A binder facing a surface of strands and loops has a chemical problem to solve: it must cover exposed nonpolar side chains without stranding the polar groups between them. Here that surface belongs to a DUF397 domain-containing protein from Streptomyces. The structures are computed, and every effect on binding is a model's judgment of the interface, with nothing measured.

The target sequence is: MAHERFHQGDGSARYEGPATVVFPDGREAAVIASLMLRLDPSTVPDFSYDRHSTWGGSLTLAGDDEVDLFDAAPGILRLPDGRVGSFMATSGPREAGCSGLGPAPFGQAWDH

The starting binder is: SKEELEARKLEEIFAINLKFVTELAPVYKLMPPGARGEIPEEELQRLKREFMEAAQASSDEVMAVLALN

Folding the sequences together gives this model.
Amino acid sequence: MAHERFHQGDGSARYEGPATVVFPDGREAAVIASLMLRLDPSTVPDFSYDRHSTWGGSLTLAGDDEVDLFDAAPGILRLPDGRVGSFMATSGPREAGCSGLGPAPFGQAWDH
Amino acid sequence: SKEELEARKLEEIFAINLKFVTELAPVYKLMPPGARGEIPEEELQRLKREFMEAAQASSDEVMAVLALN
Repeated sequence: MAHERFHQGDGSARYEGPATVVFPDGREAAVIASLMLRLDPSTVPDFSYDRHSTWGGSLTLAGDDEVDLFDAAPGILRLPDGRVGSFMATSGPREAGCSGLGPAPFGQAWDH
Repeated sequence: SKEELEARKLEEIFAINLKFVTELAPVYKLMPPGARGEIPEEELQRLKREFMEAAQASSDEVMAVLALN
């Protein structure tokens, strides 16, 4: 089951659950993501995400696909509801570190 | 409708991210280390700094779409 939690006060959020990696060539792979987002304290008052916003964590291939997650350097991480963010995979092939390259695909910026 | 607006936002944000990763991918492949194992943290931070302008522009576009009513 996918979980998204906000930590008011420090601006952090977590996502744990299924996701899809979209590679630069358009291939897709199912993963289980375990991610954390921290807002830069210098940007909290104006509530804007910095390109260096600190989100990331780990991705693990969910199936038996013969893909190398390290090919998502960079890639797109897509959540089941269609929210996306760009990231750089930092290892592979079946389990990768995930380093965000811009706004996270989760967290308060997506709330209305 | 609100559902149509939200769907258009998601499509636009996906397009922005796709453009960014497709433009960045060839530059990344040209980076010197050639190591396919694990990127050292210092090298990862250097790569992120080197692509800061492209990352900032992409981030600005995504945030602008999220702010639309």

The binder's first helix lies across the target's Ile76, Val84 and Ser86, while its second reaches the target's Pro103 and Trp110. Each trial swaps binder residues in the incumbent, the best design so far, which stays unless beaten.

The first trial evaluates Tyr28Trp with Gln56Glu, and the resulting binder is predicted to be far looser. Tyr28 rests against the target's Ala73 and Met88, whereas Gln56 has no steady contact. The variant cannot be placed reliably. The larger indole may fit poorly, although the added charge could also matter.

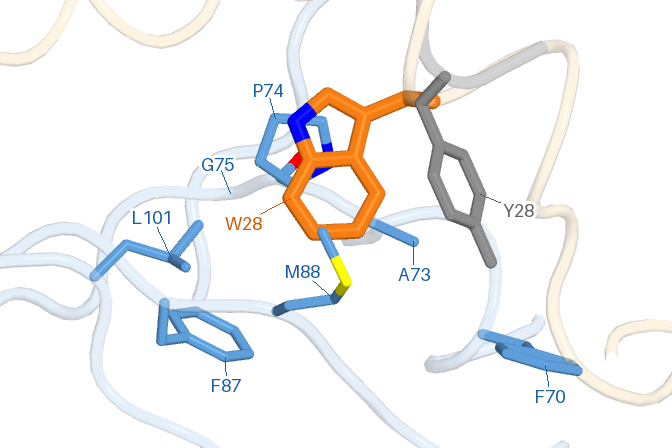
Tyr28Trp overlaid on the earlier pose near the target's Ala73, Pro74 and Met88, with the old side chain gray, the new one orange and target residues blue. Here and below, any dashes link polar atoms that lie close in one sampled model; the description keeps to bonds found in a majority of the models.

With Tyr28Arg and Gly37Glu, predicted engagement fades sharply, again without a dependable pose. Arginine brings charge to a nonpolar contact, and Gly37, though free of steady contacts, may give its loop needed flexibility. Both Tyr28 trials suggest a preference for tyrosine, but neither isolates it.

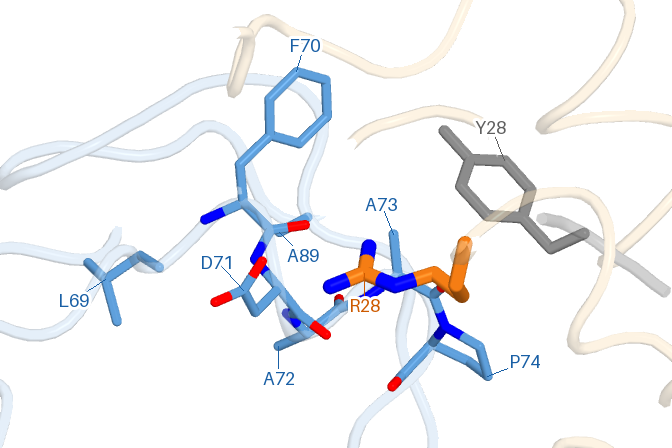
Tyr28Arg overlaid on the earlier pose near the target's Phe70, Ala73 and Pro74.

Against the incumbent, Leu10Lys with Ile39Leu wins on predicted binding. Leu10 touched the target's Gly82, Arg83 and Trp110; lysine keeps Gly82 and hydrogen-bonds to the backbone of the target's Asp81. Position 39 has no steady contact in either form. The new bond plausibly outweighs packing lost here and at the binder's Asn17 and Ser59, though credit belongs to the pair. Both swaps are carried forward.

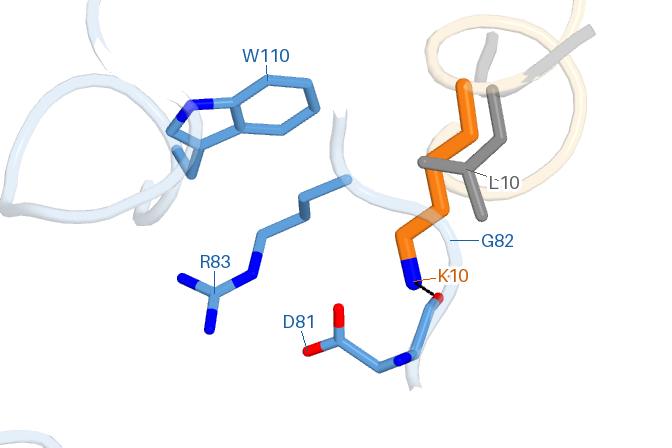
Leu10Lys beside the target's Asp81, Gly82, Arg83 and Trp110.

Next come Lys9Arg and Phe51Tyr, giving a much looser predicted binder with no trustworthy placement. Lys9 only grazes the target's His112, but Phe51 lies against the target's Pro74 and Met88. A hydroxyl buried there without a partner could be costly.

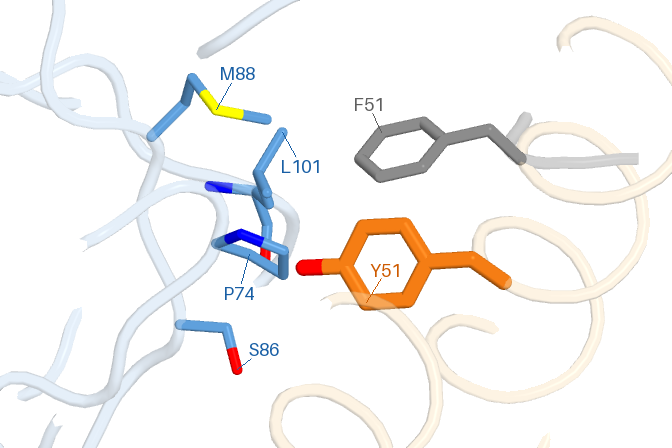
Phe51Tyr overlaid on the earlier pose among the target's Pro74, Ser86, Met88 and Leu101.

The Phe14Lys and Leu66Thr variant's modelled engagement falls steeply, and its pose is unresolved. Phe14 covers the target's Ile76 and Val84. Leu66 meets the target's Trp110 and makes a backbone hydrogen bond to its His112. Both swaps put polar groups into nonpolar contacts, so either could be responsible.

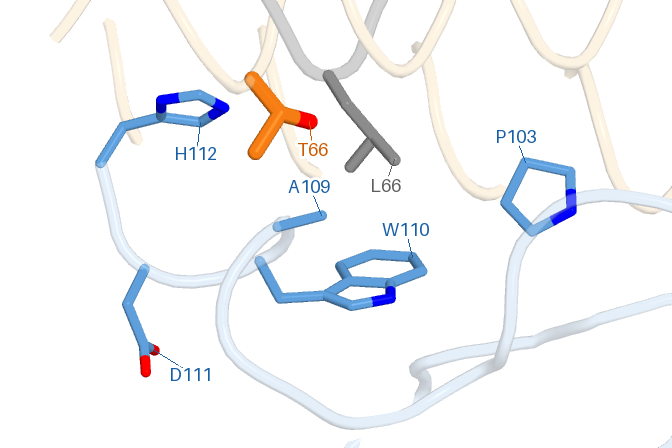
Leu66Thr overlaid on the earlier pose near the target's Pro103, Trp110 and His112.

Against the incumbent, Glu6Asp with Ile13Thr is predicted to lose heavily, and no reliable complex emerges. Glu6 merely brushes the target's Trp110, while Ile13 sits against both that ring and the target's Val84. Threonine keeps isoleucine's branching but offers less hydrocarbon, which may weaken this contact.

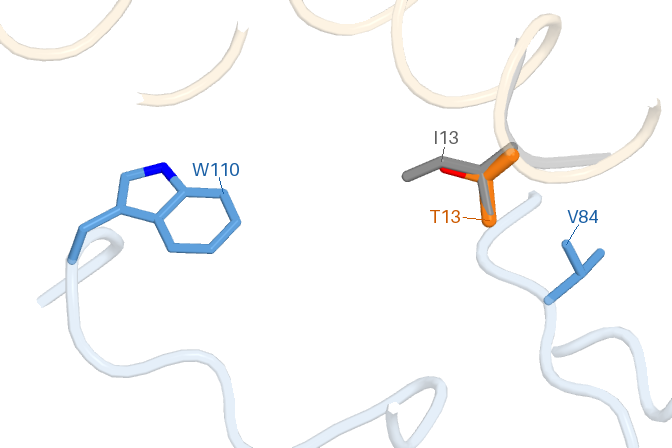
Ile13Thr beside the target's Val84 and Trp110.

Leu18Met is evaluated with Asn69Gln, and the result is a tighter predicted binder. Methionine meets the target's Ile76 as leucine did, while the binder's Val21 loses touch with it. Position 69 gives up a faint contact with the target's His112. Flexible methionine may settle more comfortably, but the contacts do not explain the gain. Both swaps join the incumbent.

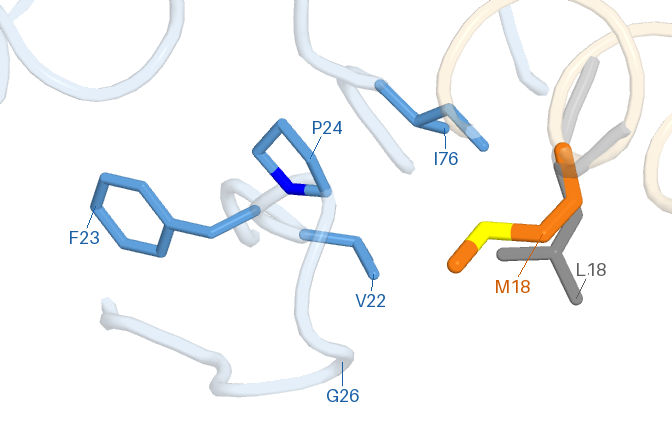
Leu18Met near the target's Val22, Pro24 and Ile76.

With Asn17Pro and Glu38Phe, computed engagement drops sharply and the placement becomes uncertain. Asn17 touches the target's Ile76 and hydrogen-bonds to its Ser86, backbone included; Glu38 only skims the target's Phe70. Proline lacks asparagine's amide and disrupts helices, making it the likelier culprit.

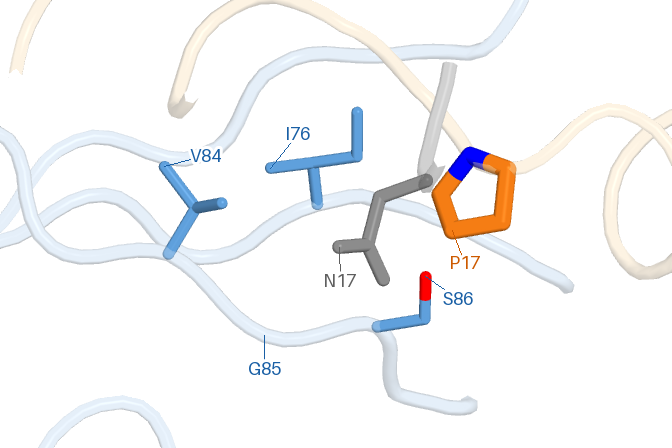
Asn17Pro overlaid on the earlier pose near the target's Ile76, Val84, Gly85 and Ser86.

Against the incumbent, Ala25Phe with Phe51Tyr loses badly on predicted binding. Position 25 trades the target's Pro24 for Ala73 and Pro74, both of which Phe51 used to touch along with Met88 and Leu101. Tyr51 only grazes the target's Tyr49 and Leu101, and the binder shifts. The added ring may displace it, or the hydroxyl may again be unwelcome.

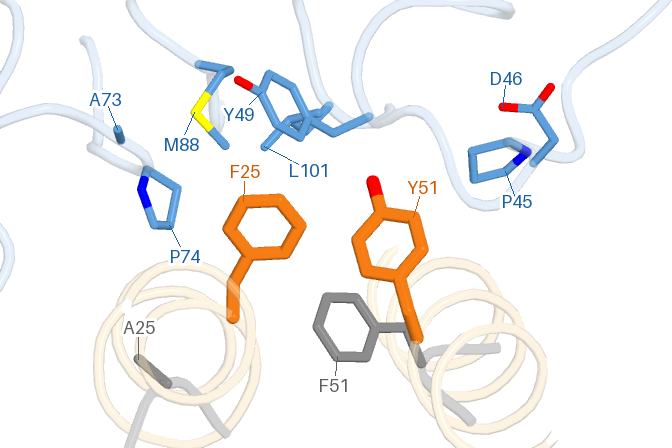
Phe51Tyr and Ala25Phe near the target's Tyr49, Ala73, Pro74, Met88 and Leu101, with the old binder overlaid on the new pose.

Ser59Met is evaluated alone, and the binder is predicted to be far looser. Serine lightly touches the target's loop from Leu101 to Pro103. Methionine makes firmer contact with Pro103, but the pose moves, and the binder's Leu39, Leu44 and Leu47 lose the target's Phe70, Thr90 and Met88, respectively. Despite small gains elsewhere, the longer side chain seems to act as a wedge.

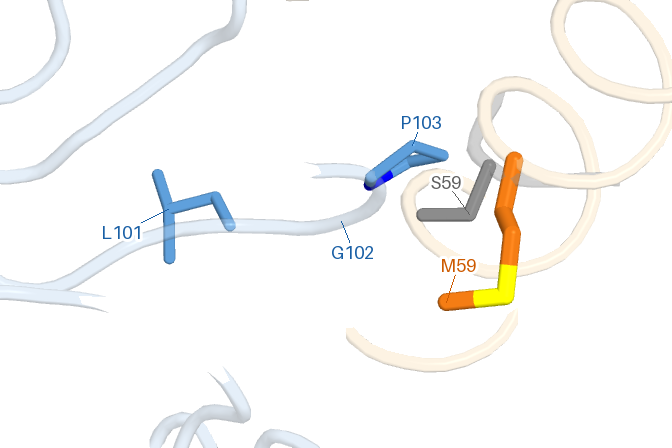
Ser59Met beside the target's Leu101, Gly102 and Pro103.

The Glu6Gln and Phe51Glu variant's predicted engagement weakens greatly. Position 6 loses its slight touch on the target's Trp110. Glu51 hydrogen-bonds to the target's Ser86 but abandons the ring's nonpolar contacts, and the binder shifts, again detaching its three leucines. A hydrogen bond is probably poor compensation for that packing.

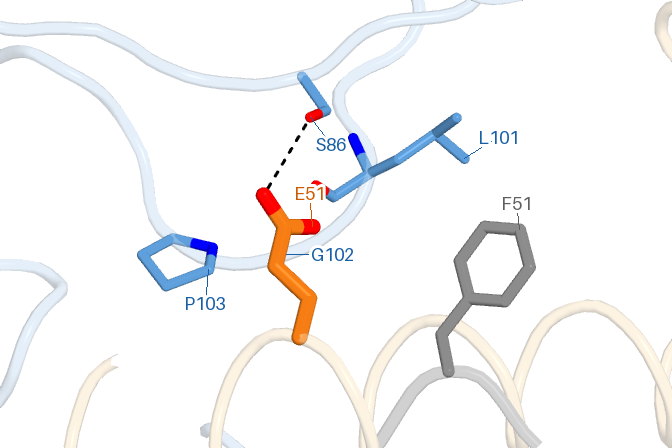
Phe51Glu near the target's Ser86, Leu101 and Pro103, with the old binder overlaid on the new pose.

Against the incumbent, Leu44Ser with Leu66Phe loses on predicted binding, though less severely. Phe66 adds the target's Pro103 and Ala109 to Trp110, while Ser44 releases the target's Thr90. Other contacts rearrange, with the binder's Tyr28 gaining the target's Met88 as Leu47 and Lys48 lose it. The serine may cost more than the ring returns, but their effects cannot be separated.

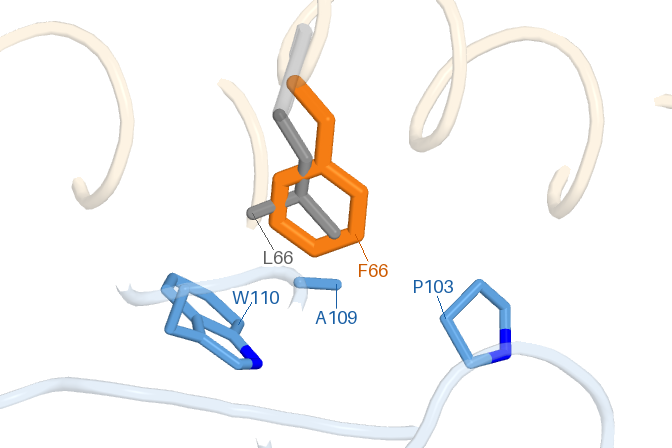
Leu66Phe beside the target's Pro103, Ala109 and Trp110.

Val21Ala and Leu39Phe together give a far looser predicted binder with no credible pose. Val21 nestles against the target's Pro24, Pro74 and Gly75, and Leu39 now touches the target's Phe70. Alanine may leave a gap, while phenylalanine may crowd its neighbor.

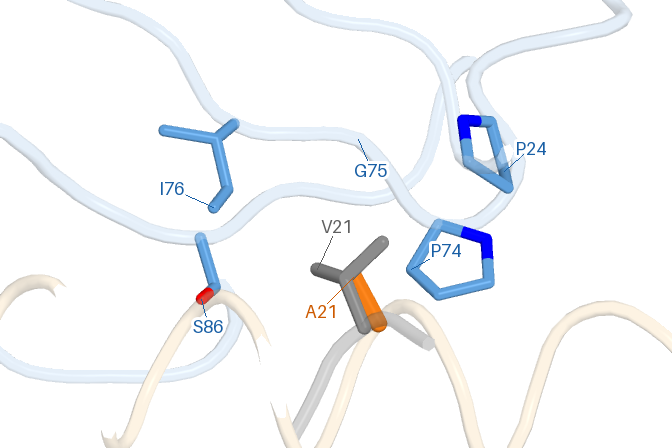
Val21Ala near the target's Pro24, Pro74, Gly75 and Ile76.

With Val21Thr alone, modelled engagement fades drastically and the pose is again uncertain. Threonine has nearly valine's shape, with a hydroxyl replacing a methyl. This single swap therefore suggests that the spot between the target's Pro24 and Pro74 needs a nonpolar surface as well as a good fit.

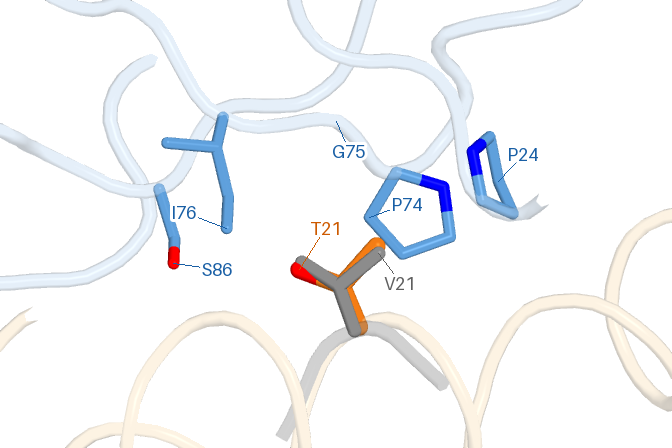
Val21Thr near the target's Pro24, Pro74, Gly75 and Ile76.

Against the incumbent, Leu24Gln wins on predicted binding and is carried forward. Both side chains touch the target's Pro74. The binder's Tyr28, Lys48 and Leu66 gain the target's Met88, Phe47 and Ala109, respectively, while Leu39 and Leu44 lose contact and Asn17 loses its bond to the backbone of the target's Ser86. Glutamine may pack with its methylenes while leaving its amide in water, though these mixed changes establish no clear cause.

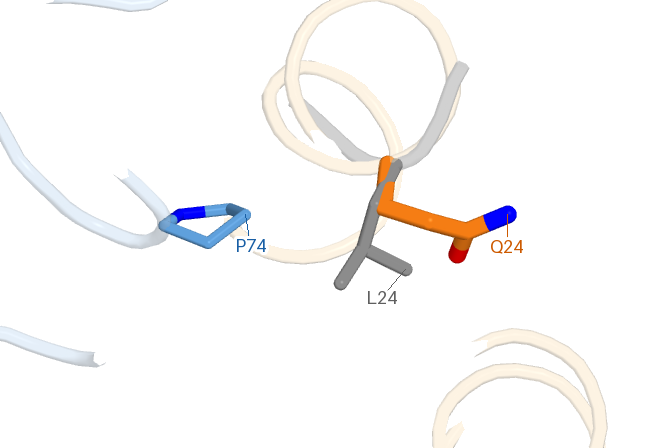
Leu24Gln beside the target's Pro74.

Ala55Leu is evaluated next, and the predicted binder is much looser. Leucine, like alanine, only brushes the target's Leu101. The pose shifts, however, separating the binder's Lys10, Ile13 and Phe20 from the target's Gly82, Trp110 and Leu101, respectively. As at position 59, extra bulk seems to disturb distant contacts.

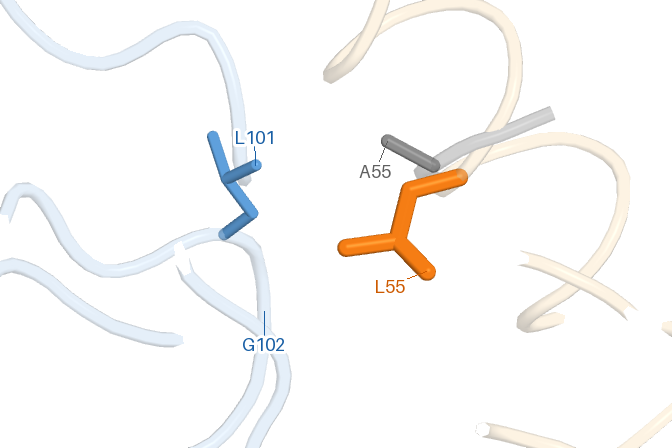
Ala55Leu beside the target's Leu101 and Gly102.

The Val21Ala and Met52Ile variant's predicted engagement declines steeply. Alanine keeps the target's Pro74 but loses Pro24 and Gly75, consistent with an underfilled space. Position 52 exchanges the target's Ser48 and Tyr49 for His52, and the binder's Met18, Phe20 and Lys48 each lose a contact. Either swap may contribute.

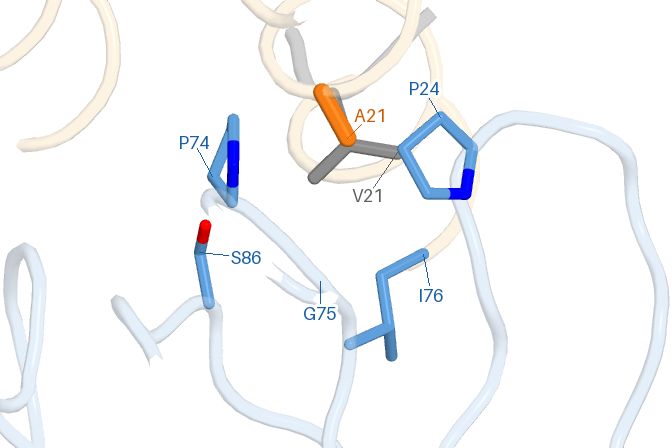
Val21Ala with the target's Pro24, Pro74, Gly75 and Ser86.

Against the incumbent, Ile13Thr with Met52Phe is predicted to lose by a wide margin. Threonine still touches the target's Val84 and Trp110, so any cost there presumably lies in the quality of contact. Phe52 leaves the target's Ser48 and Tyr49 for Ser99 and Leu101. Both replacements of Met52 forfeit its original partners, although neither is tested alone.

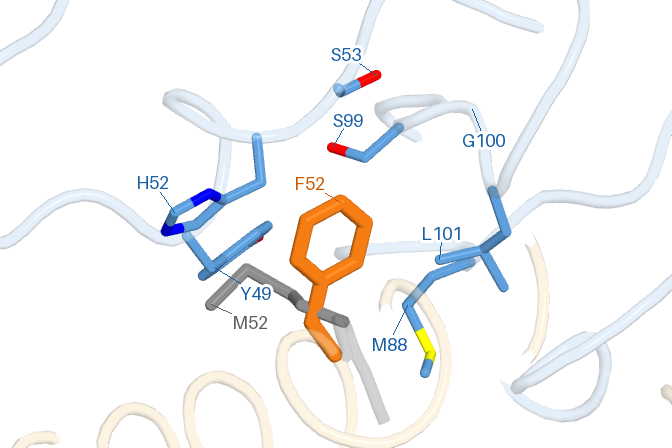
Met52Phe near the target's Tyr49, Ser99 and Leu101, with the old binder overlaid on the new pose.

Val21Trp is evaluated with Leu66Met, yielding a far looser predicted binder that cannot be placed with assurance. Methionine is a modest change beside the target's Ala109 and Trp110. Tryptophan probably overfills the space valine occupies against the target's Pro24, Pro74 and Gly75.

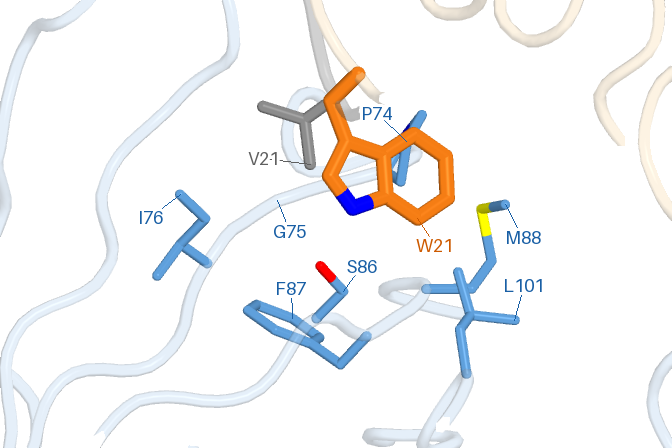
Val21Trp overlaid on the earlier pose near the target's Pro74, Gly75, Ile76 and Ser86.

The best design overall carries Leu10Lys, Leu18Met, Leu24Gln, Ile39Leu and Asn69Gln. It has a confidently modelled interface and is predicted to bind far better than the start.

Its sequence is: SKEELEARKKEEIFAINMKFVTEQAPVYKLMPPGARGELPEEELQRLKREFMEAAQASSDEVMAVLALQ

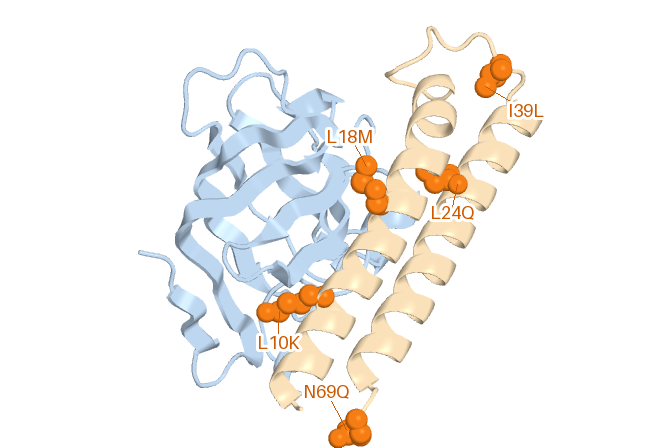
The final complex, with the target pale blue, the binder pale orange and side chains that differ from the start as orange spheres.

The predictions favor a binder with closely fitted nonpolar contacts. On its first helix, Ile13, Phe14 and Met18 cover the target's Trp110, Val84 and Ile76, Phe20 reaches the target's Leu101, and a compact, nonpolar Val21 fits between the target's prolines. The aromatic rings of Tyr28 and Phe51 share the target's Met88. On the second helix, Met52 meets the target's Tyr49, Val62 and Met63 meet its Pro103, and Leu66 meets its Trp110.

Polar side chains are favored in particular places: Lys10 by the backbone of the target's Asp81, Asn17 by its Ser86, and Gln24 against its Pro74. The clearest things to avoid, each shown by a single swap, are a hydroxyl at binder position 21 and added bulk at 55 or 59. Paired swaps also argue, less directly, against resizing 21, enlarging 25, replacing 28 or 52, putting proline at 17, or adding polarity at 13, 14 or 51.